The target is a copper-transporting P-type ATPase, or possibly one domain of it.

Target sequence: MKKTYKIEVDCANCANLMEDAARKTPGVASATVNFMTQKMNVEFEEGQDPGQVMKAVLKACRKVEPDCEIEL

Starting antibody Fv, numbered sequentially along each chain: VH: QVQLVQSGAEVKKPGASVKVSCKAFGYTFTSYKMHWVRQAPGQGLEWVGWIILRFGVTWYAQKFQGRVTMTRDTSISTAYMELSRLRSDDTAVYYCARSNQLKGILDIWGQGTMVTVSS VL: DIQMTQSPSSVSASVGDRVTIACRASESIDNYLNWYQQRPGKAPQLLIYAASTLQSGVPSRFSGSGSGTDFTLTINSLQPEDFATYYCQQKYNLRLTFGGGTKLEIK

Predicted starting complex, target first:
């Protein structure tokens, strides 16, 4: 299952750090962050609750970029 | 000198649309976000939304979702706000204000554009 | 959305007085709190950002304090040009909200 999320990120390197943090989060099969569109695309592992996984993704992203936001 | 200059006052009927412009001078337009803030006569300030000028990506206050469109033309350093399906309670002064890429600090404001909606 | 409550809604004071205006957020916003002055018929102007940092060109009689949910703007030795409405504003999350304003009238 794939979902797209609105985000706020202020630089391309910041977007890359968010993308890496999302990819490392349990329950995420793949993730991309597009700095130009301010969007994150997430593919979830089978049987995952997207709401629960995305809470963990946001927490992981904030550890590397405290000022980032994801609209959940 | 850094400034924002807005288009002139508008008088509209209910159901119409209005498009307000905001031209930037004296700085790199695409390095900032542009906010729109309105103020009804005798009332406080109300945030309408913002646009990331470099990419055209927008965030709108929930109340305006579906009625507001924010755009820009980077070739003339101009931001636009269009509000549709106007009602009498949309009568207000509409301000543009820039923010840097940091948290929502509105350091330069336009002079305001009065929009009057009357039957 | 994060609600911002200002008090008082209006205040009357004399030149030379100290005036304090309060702003309370409905949830913690750390120090992501800004203050604006709006003189009658004019656009708002930034006074203070990050709760306590004065914008360039703002007189030192203005000061801001607070963090979390409770913030204050203080004007020491009030001047005639300080007649205005003052707004607090937060941007802790994706959307901005303003306080209702405090109108300062000078006798």
């Amino acid at each position: 299952m794939k979902k797209t999320y609105k985000i706020e990120v202020d630089c391309a390197n910041c977007a890359n750090l968010m993308e890496d943090a999302a990819r490392k989060t349990p329950g995420v099969a793949s993730a991309t962050v597009n700095f130009m569109t301010q969007k994150m695309n997430v593919e979830f592992e089978e049987g995952q609750d997207p709401g629960q996984v995305m809470k963990a993704v946001l927490k992981a992203c904030r550890k590397v970029e405290p000022d980032c936001e994801i609209e959940l | 000198q850094v400034q924002l200059v807005q288009s002139g006052a508008e008088v509209k009927k209910p159901g119409a649309s209005v498009k307000v412009s905001c031209k930037a001078f004296g700085y790199t337009f695409t390095s900032y976000k542009m906010h729109w803030v309105r103020q009804a006569p005798g009332q406080g300030l109300e945030w309408v939304g913002w646009i990331i000028l470099r990419f055209g990506v927008t965030w709108y206050a929930q109340k305006f979702q579906g009625r507001v469109t924010m755009t820009r033309d980077t070739s003339i350093s101009t931001a636009y706000m269009e509000l549709s399906r106007l009602r009498s309670d949309d009568t207000a002064v509409y301000y543009c204000a820039r923010s840097n890429q940091l948290k929502g600090i509105l350091d330069i404001w336009g002079q305001g554009t009065m929009v009057t909606v009357s039957s | 959305d994060i609600q911002m409550t200002q008090s008082p809604s209006s205040v009357s004071a004399s030149v030379g007085d100290r005036v304090t205006i309060a702003c309370r957020a409905s949830e913690s916003i750390d120090n992501y709190l800004n203050w604006y002055q709006q003189r009658p018929g004019k656009a708002p102007q930034l006074l203070i950002y990050a709760a306590s940092t004065l914008q360039s060109g703002v007189p030192s009689r203005f000061s801001g304090s607070g963090s979390g949910t409770d913030f204050t703007l203080t004007i020491n030795s009030l001047q005639p040009e300080d007649f205005a409405t003052y707004y607090c504003q937060q941007k802790y999350n994706l959307r901005l909200t303003f306080g209702g304003g405090t109108k300062l009238e000078i006798k």

Every structure and every effect on binding described here comes from computation, not from an experiment.

The first variant carries light Y32R, which is expected to help binding, and it becomes the parent for the next mutations. The starting antibody has no reliable placement on the target. With arginine in CDR-L1, light R32 forms a salt bridge with target D67 and a hydrogen bond to the backbone of target P66, suggesting that a positive charge anchors the antibody to this acidic loop.

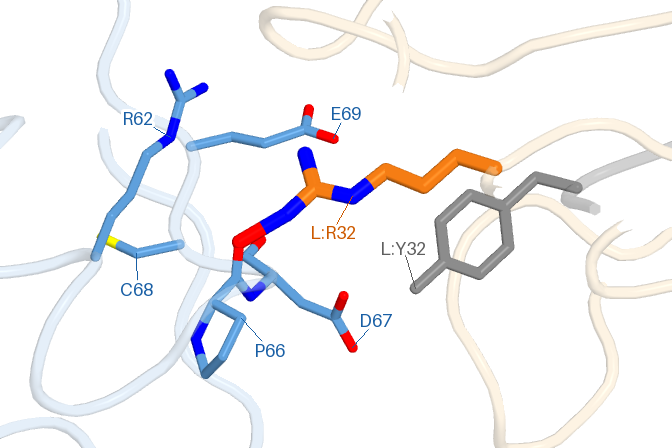
Light Y32R, with the old side chain in gray, the new one in orange and target R62, P66, D67 and E69 in blue. These views use one predicted model apiece and draw its polar contacts as dashes; the text follows the consensus of the predictions, so the two can differ.

Heavy W59E and light Y92G together are expected to help greatly, and both are kept. In CDR-H2, heavy W59 rested against target K6 and E71; the glutamate pairs with the former, though it lies near the latter's negative charge. Light position 92, in CDR-L3, only grazes target R62 and E69 either way. Contacts also shift toward CDR-H3: heavy K103 gains a salt bridge to target D67, while heavy K33 loses one to target D10. Neither mutation can be credited alone.

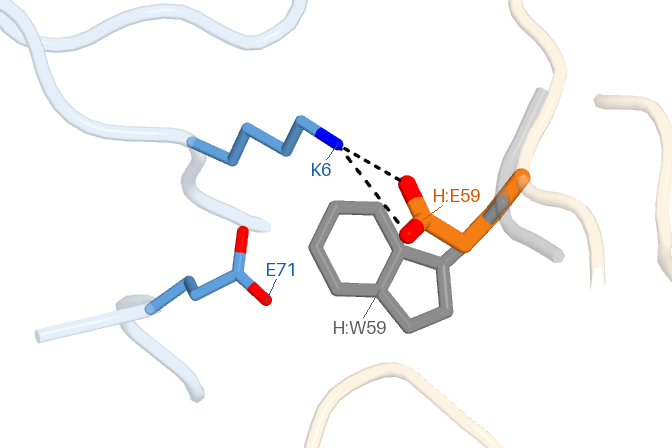
Heavy W59E beside target K6 and E71.

Heavy Q101K, in CDR-H3, is expected to hurt badly, so the parent stays. Both side chains lie against target D10, but the lysine forms no salt bridge with it. A nearby opposite charge guarantees no gain, and the contacts leave the size of this loss unexplained.

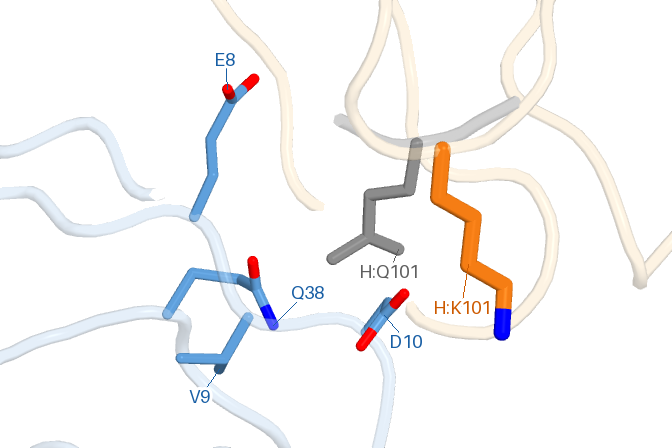
Heavy Q101K with target E8, V9, D10 and Q38.

Combining heavy W50K with light G92R is expected to make little difference, and neither is kept. Heavy W50 only brushed target E8, whereas the lysine forms a salt bridge with target D10. Light R92 makes marginal contact with target E8. The antibody also sits differently on the target, so the new charge pair is not simply added to the old interface.

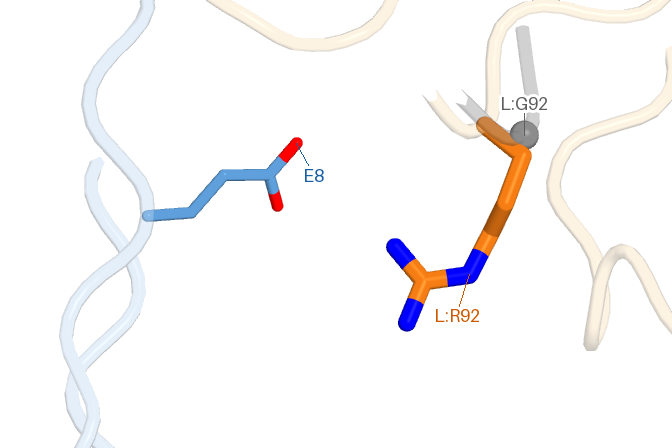
Light G92R near target E8, with the parent overlaid on the new pose.

Heavy L102Y with light L94F is expected to hurt considerably and is dropped. The tyrosine keeps most of the leucine's contacts and adds hydrogen bonds to target D10, while the phenylalanine extends its reach to target I7 and I70. However, light R95 loses its salt bridge to target E71. The larger rings may disturb the surrounding fit, though their effects cannot be separated here.

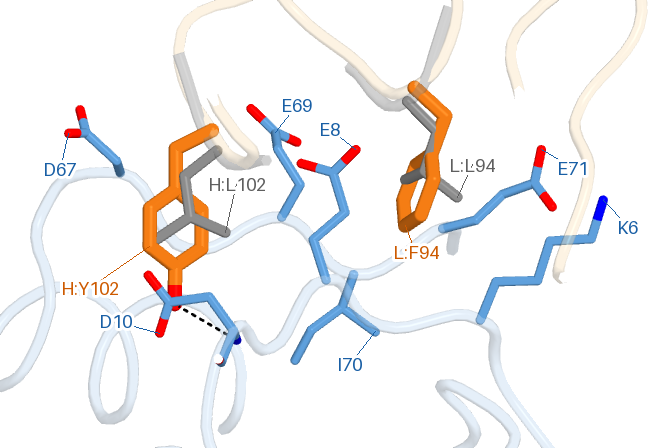
Heavy L102Y and light L94F among target K6, E8, D10, D67, E69, I70 and E71.

Reversing a charge with heavy E59R is expected to hurt sharply, and the glutamate stays. The arginine pairs with target E71 but puts a positive charge beside target K6, the glutamate's former partner. Light R32 also loses its hydrogen bond to target P66. Repulsion from the target lysine may outweigh the new salt bridge.

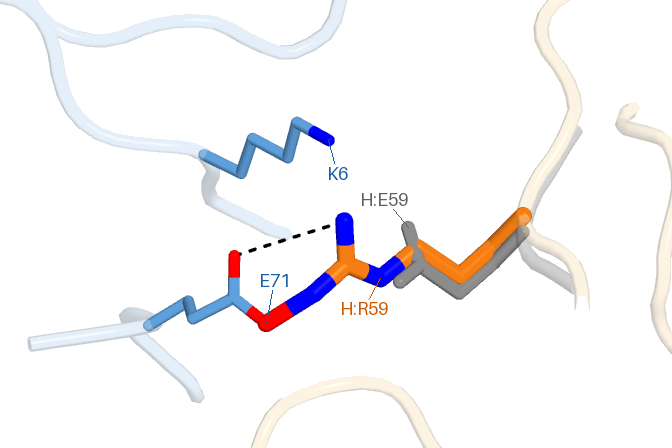
Heavy E59R beside target K6 and E71.

Light L94D is expected to hurt severely and is set aside. The CDR-L3 leucine lies across target K6, E8, E69 and E71, and with aspartate the antibody can no longer be placed with confidence. A short acidic side chain probably gives up that packing while repelling the glutamates.

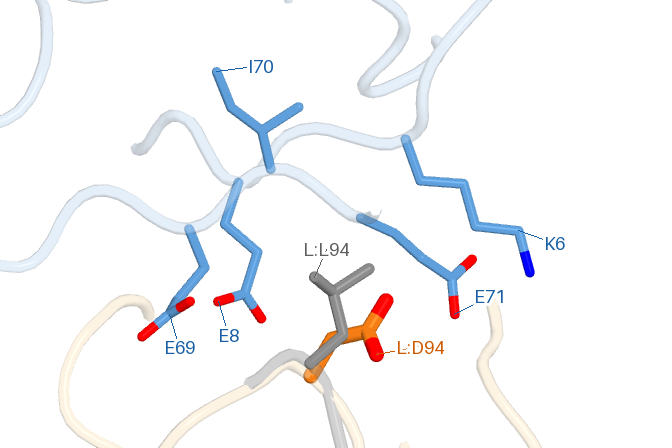
Light L94D overlaid on the parent's pose, with target K6, E8, E69 and E71.

Enlarging a CDR-H2 ring with heavy F55W is expected to hurt a great deal, leaving the parent unchanged. Phenylalanine contacts both target F35 and M36, a hydrophobic patch on a loop, whereas tryptophan keeps only target F35. The bigger ring seems to match the shape of this patch less well.

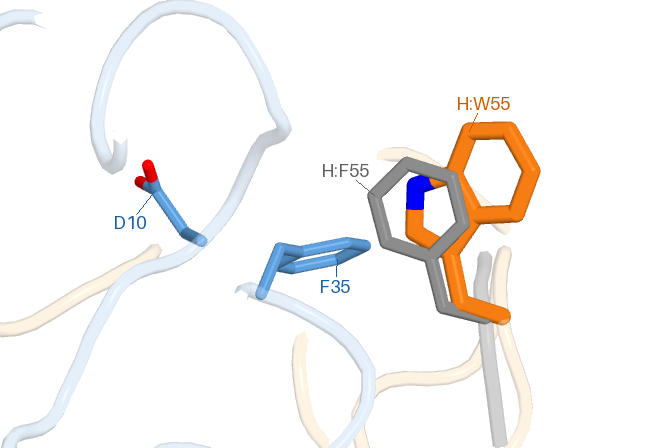
Heavy F55W near target D10 and F35, with the parent overlaid on the new pose.

Heavy Q101G is expected to help, and this variant becomes the parent. The glutamine lay against target D10, while glycine scarcely reaches the target. The gains appear elsewhere: heavy K33 settles against target E8, and light R32 packs against target D67 and renews their salt bridge. Removing the side chain may give CDR-H3 the room or flexibility to let other residues seat better.

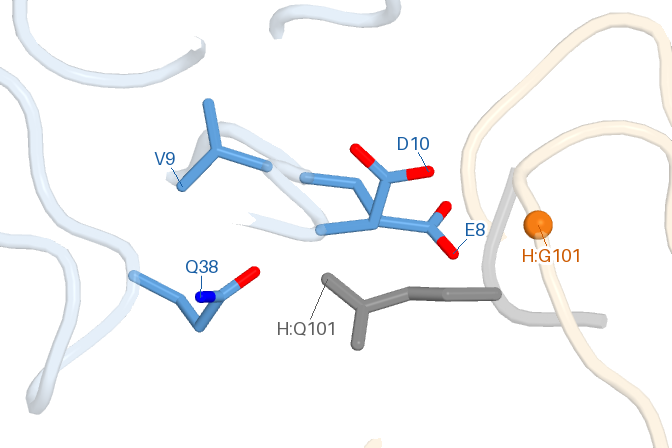
Heavy Q101G with target E8, V9, D10 and Q38.

The pair heavy I52D and light R32W is expected to hurt greatly and is discarded. Heavy I52 rested on target Q38, but the aspartate only skims target C14 as the antibody changes position. At light position 32, tryptophan gives up salt bridges to target D67 and E69 and the hydrogen bond to target P66. Either the lost packing or the lost charge pairs could be responsible.

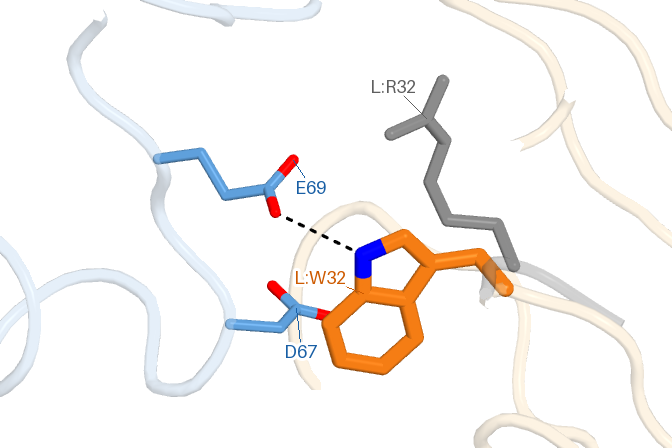
Light R32W near target D67 and E69, with the parent overlaid on the new pose.

Heavy I105L with light L94F is expected to leave binding about the same, so the parent is retained. Heavy position 105 has no consistent target contact with either side chain. The phenylalanine adds contacts with target I7, E69 and I70, while heavy K33 loses packing on target E8 and light R32 its hydrogen bond to target P66. Since the ring is tolerated here, heavy L102Y is the likelier cause of the earlier pair's loss, although the parents differ.

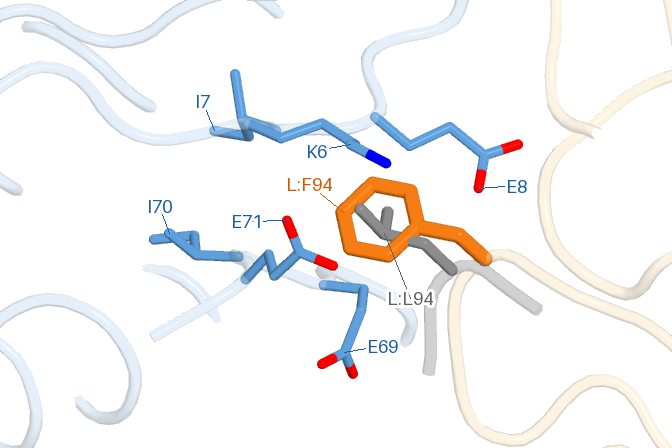
Light L94F against target K6, I7, E8, E69, I70 and E71.

On its own, heavy I52Y is expected to hurt substantially, and the isoleucine remains. The tyrosine still touches target Q38 and also reaches target F35. These contacts do not explain the loss, though the site may be too tight for a ring.

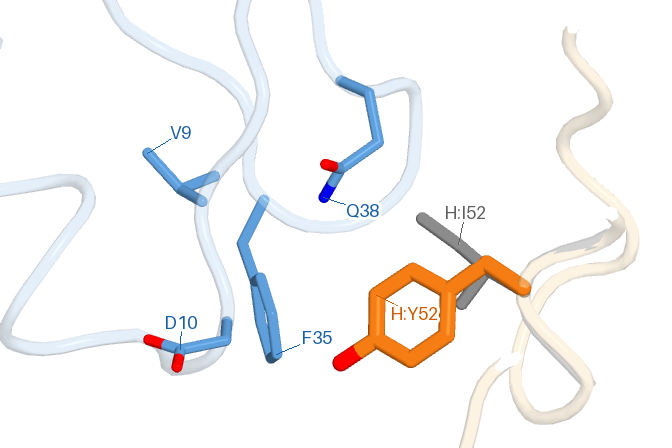
Heavy I52Y with target V9, D10, F35 and Q38.

Heavy F55Y together with light G92Y is expected to hurt severely and is not carried forward. In the parent, heavy F55 covers target F35 and M36, and light G92 just meets target R62 and E69; the variant has no dependable pose. A hydroxyl on the hydrophobic patch, restored bulk in CDR-L3, or both could be the cause.

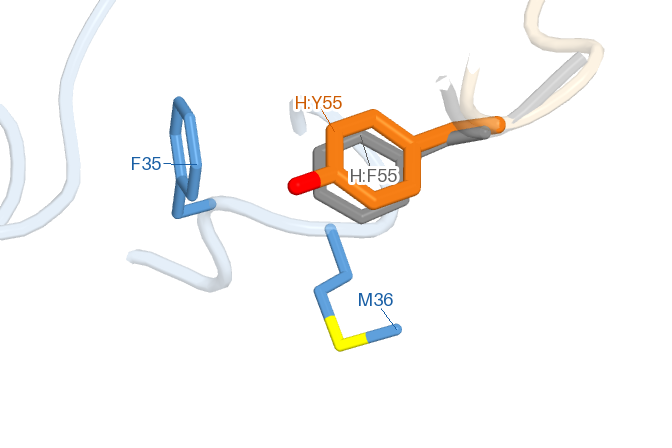
Heavy F55Y beside target F35 and M36.

In CDR-H1, heavy K33H is expected to hurt badly, so the lysine stays. It lies along target E8 and forms a salt bridge with it, whereas the histidine variant cannot be placed reliably. Histidine is shorter and mostly uncharged at neutral pH, so it probably cannot maintain that link.

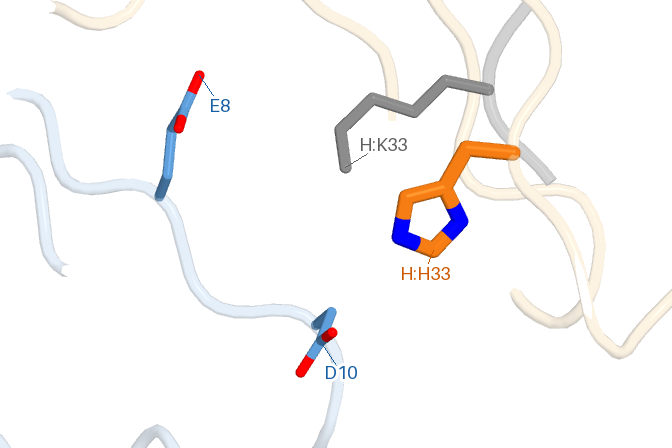
Heavy K33H near target E8 and D10.

Heavy V57I and heavy G101A each add just one carbon, and together they are expected to hurt greatly. Neither is adopted. Isoleucine touches target T37 and Q38 as valine did, and alanine hardly meets target D10. Yet the contacts that heavy K33 and light R32 gained with the glycine disappear, which points toward the alanine without isolating it.

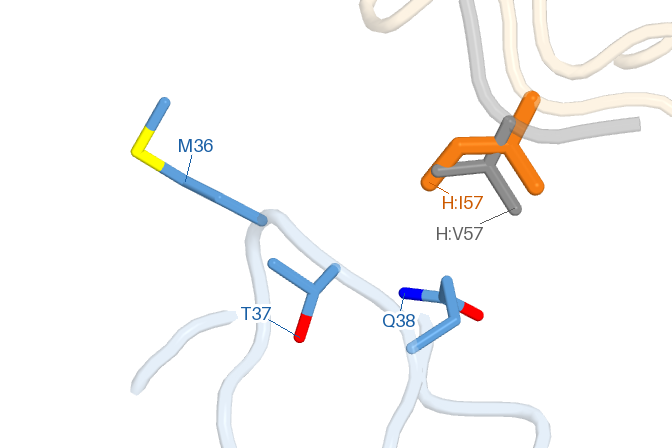
Heavy V57I with target M36, T37 and Q38.

Light G92K is expected to hurt strongly, and the parent stands. Like glycine, the lysine makes only glancing contact with target R62 and E69, so the contacts offer no explanation. In this pose CDR-L3 may need glycine's small size or backbone freedom; arginine was tolerated only with a second mutation and a different pose.

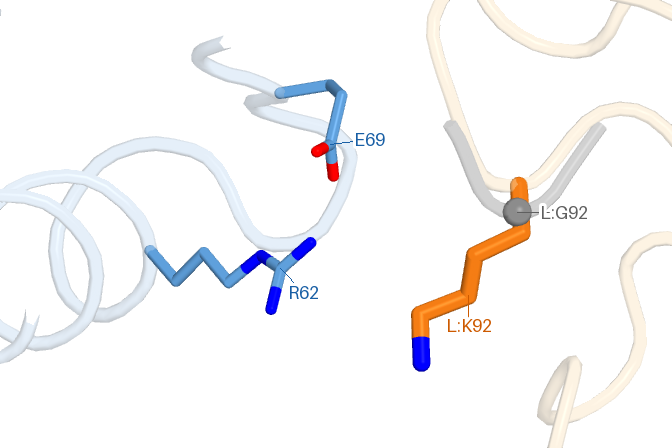
Light G92K near target R62 and E69.

Shortening a CDR-H3 side chain with heavy L102V is expected to hurt, and the leucine is kept. Valine gains contact with target V9 and a backbone hydrogen bond to target D10, but no longer reaches target E65. Light R32 also loses its salt bridge to target D67. Leucine appears to have the length and shape to span these acidic loops.

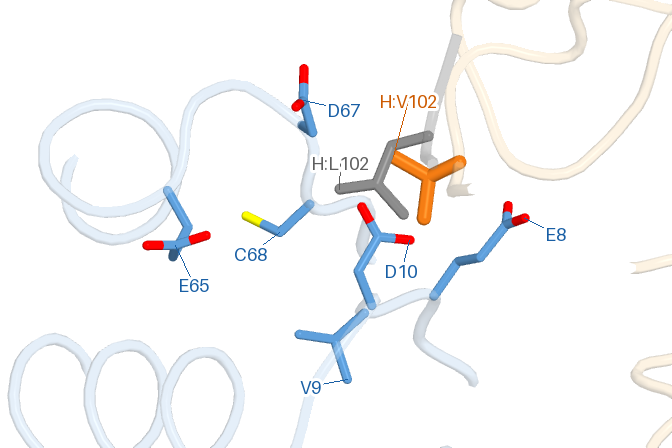
Heavy L102V among target E8, V9, D10, E65 and D67.

Heavy E59W with light R95K is expected to help, and both are kept. The restored tryptophan lies against target K6 and Q38, giving up a salt bridge to the former but removing a negative charge beside target E71. Light K95 likewise gives up the arginine's salt bridge to target E71 and its unfavorable closeness to target K6. Elsewhere, heavy K33 pairs with target D10, heavy W50 meets target E8, and light N93 makes a backbone hydrogen bond to target E69. Less repulsion and better seating may explain the gain, which belongs to the pair.

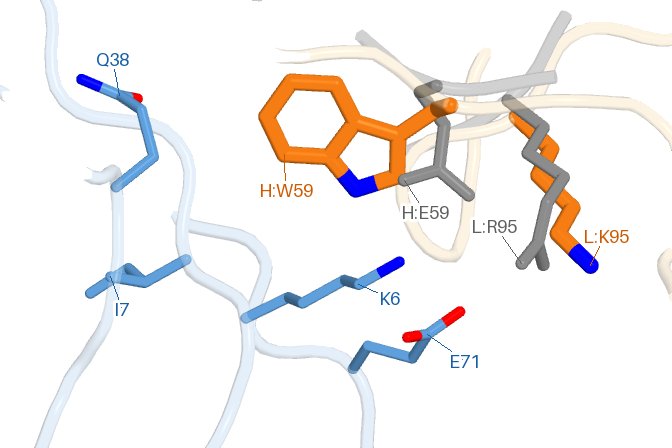
Heavy E59W and light R95K with target K6, I7, Q38 and E71.

This last variant is the best of the series, with a confidently modelled interface and far better predicted binding than the start. It carries heavy Q101G and light Y32R, Y92G and R95K.

Final sequence: VH: QVQLVQSGAEVKKPGASVKVSCKAFGYTFTSYKMHWVRQAPGQGLEWVGWIILRFGVTWYAQKFQGRVTMTRDTSISTAYMELSRLRSDDTAVYYCARSNGLKGILDIWGQGTMVTVSS VL: DIQMTQSPSSVSASVGDRVTIACRASESIDNRLNWYQQRPGKAPQLLIYAASTLQSGVPSRFSGSGSGTDFTLTINSLQPEDFATYYCQQKGNLKLTFGGGTKLEIK

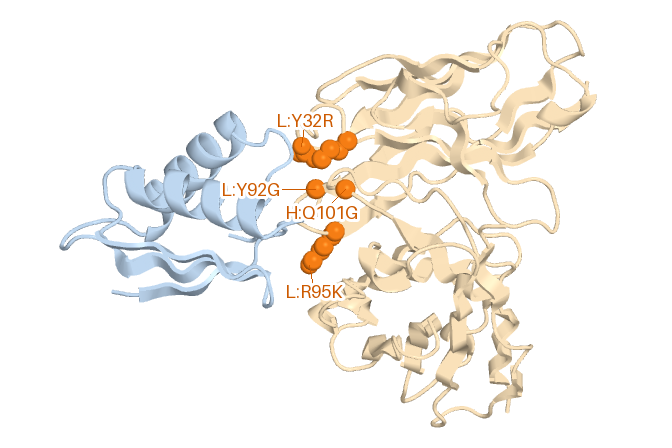
The final complex, with the target in pale blue, the antibody in pale orange and side chains that differ from the start as orange spheres.

Against this target, the predictions favor long, positive side chains placed to pair with its acidic loops: heavy K33 with target E8 and D10, light K91 with target E8, heavy K103 with target D67, and light R32 with target D67 and E69. They also favor closely fitted nonpolar residues. Heavy F55 covers target F35 and M36, heavy I52, V57 and W59 gather around target Q38, and heavy L102 and light L94 lie across the charged surface, where the latter appears to tolerate phenylalanine. Glycine is preferred at heavy 101 and light 92, although both hardly touch the target.

The predictions argue against removing the positive anchors, putting an acid at light 94 or a positive charge at heavy 59 beside target K6, replacing either glycine with lysine, enlarging heavy 52 or 55, and shortening heavy 102. An added contact is best judged by what happens to the rest of the interface, especially the salt bridges already in place.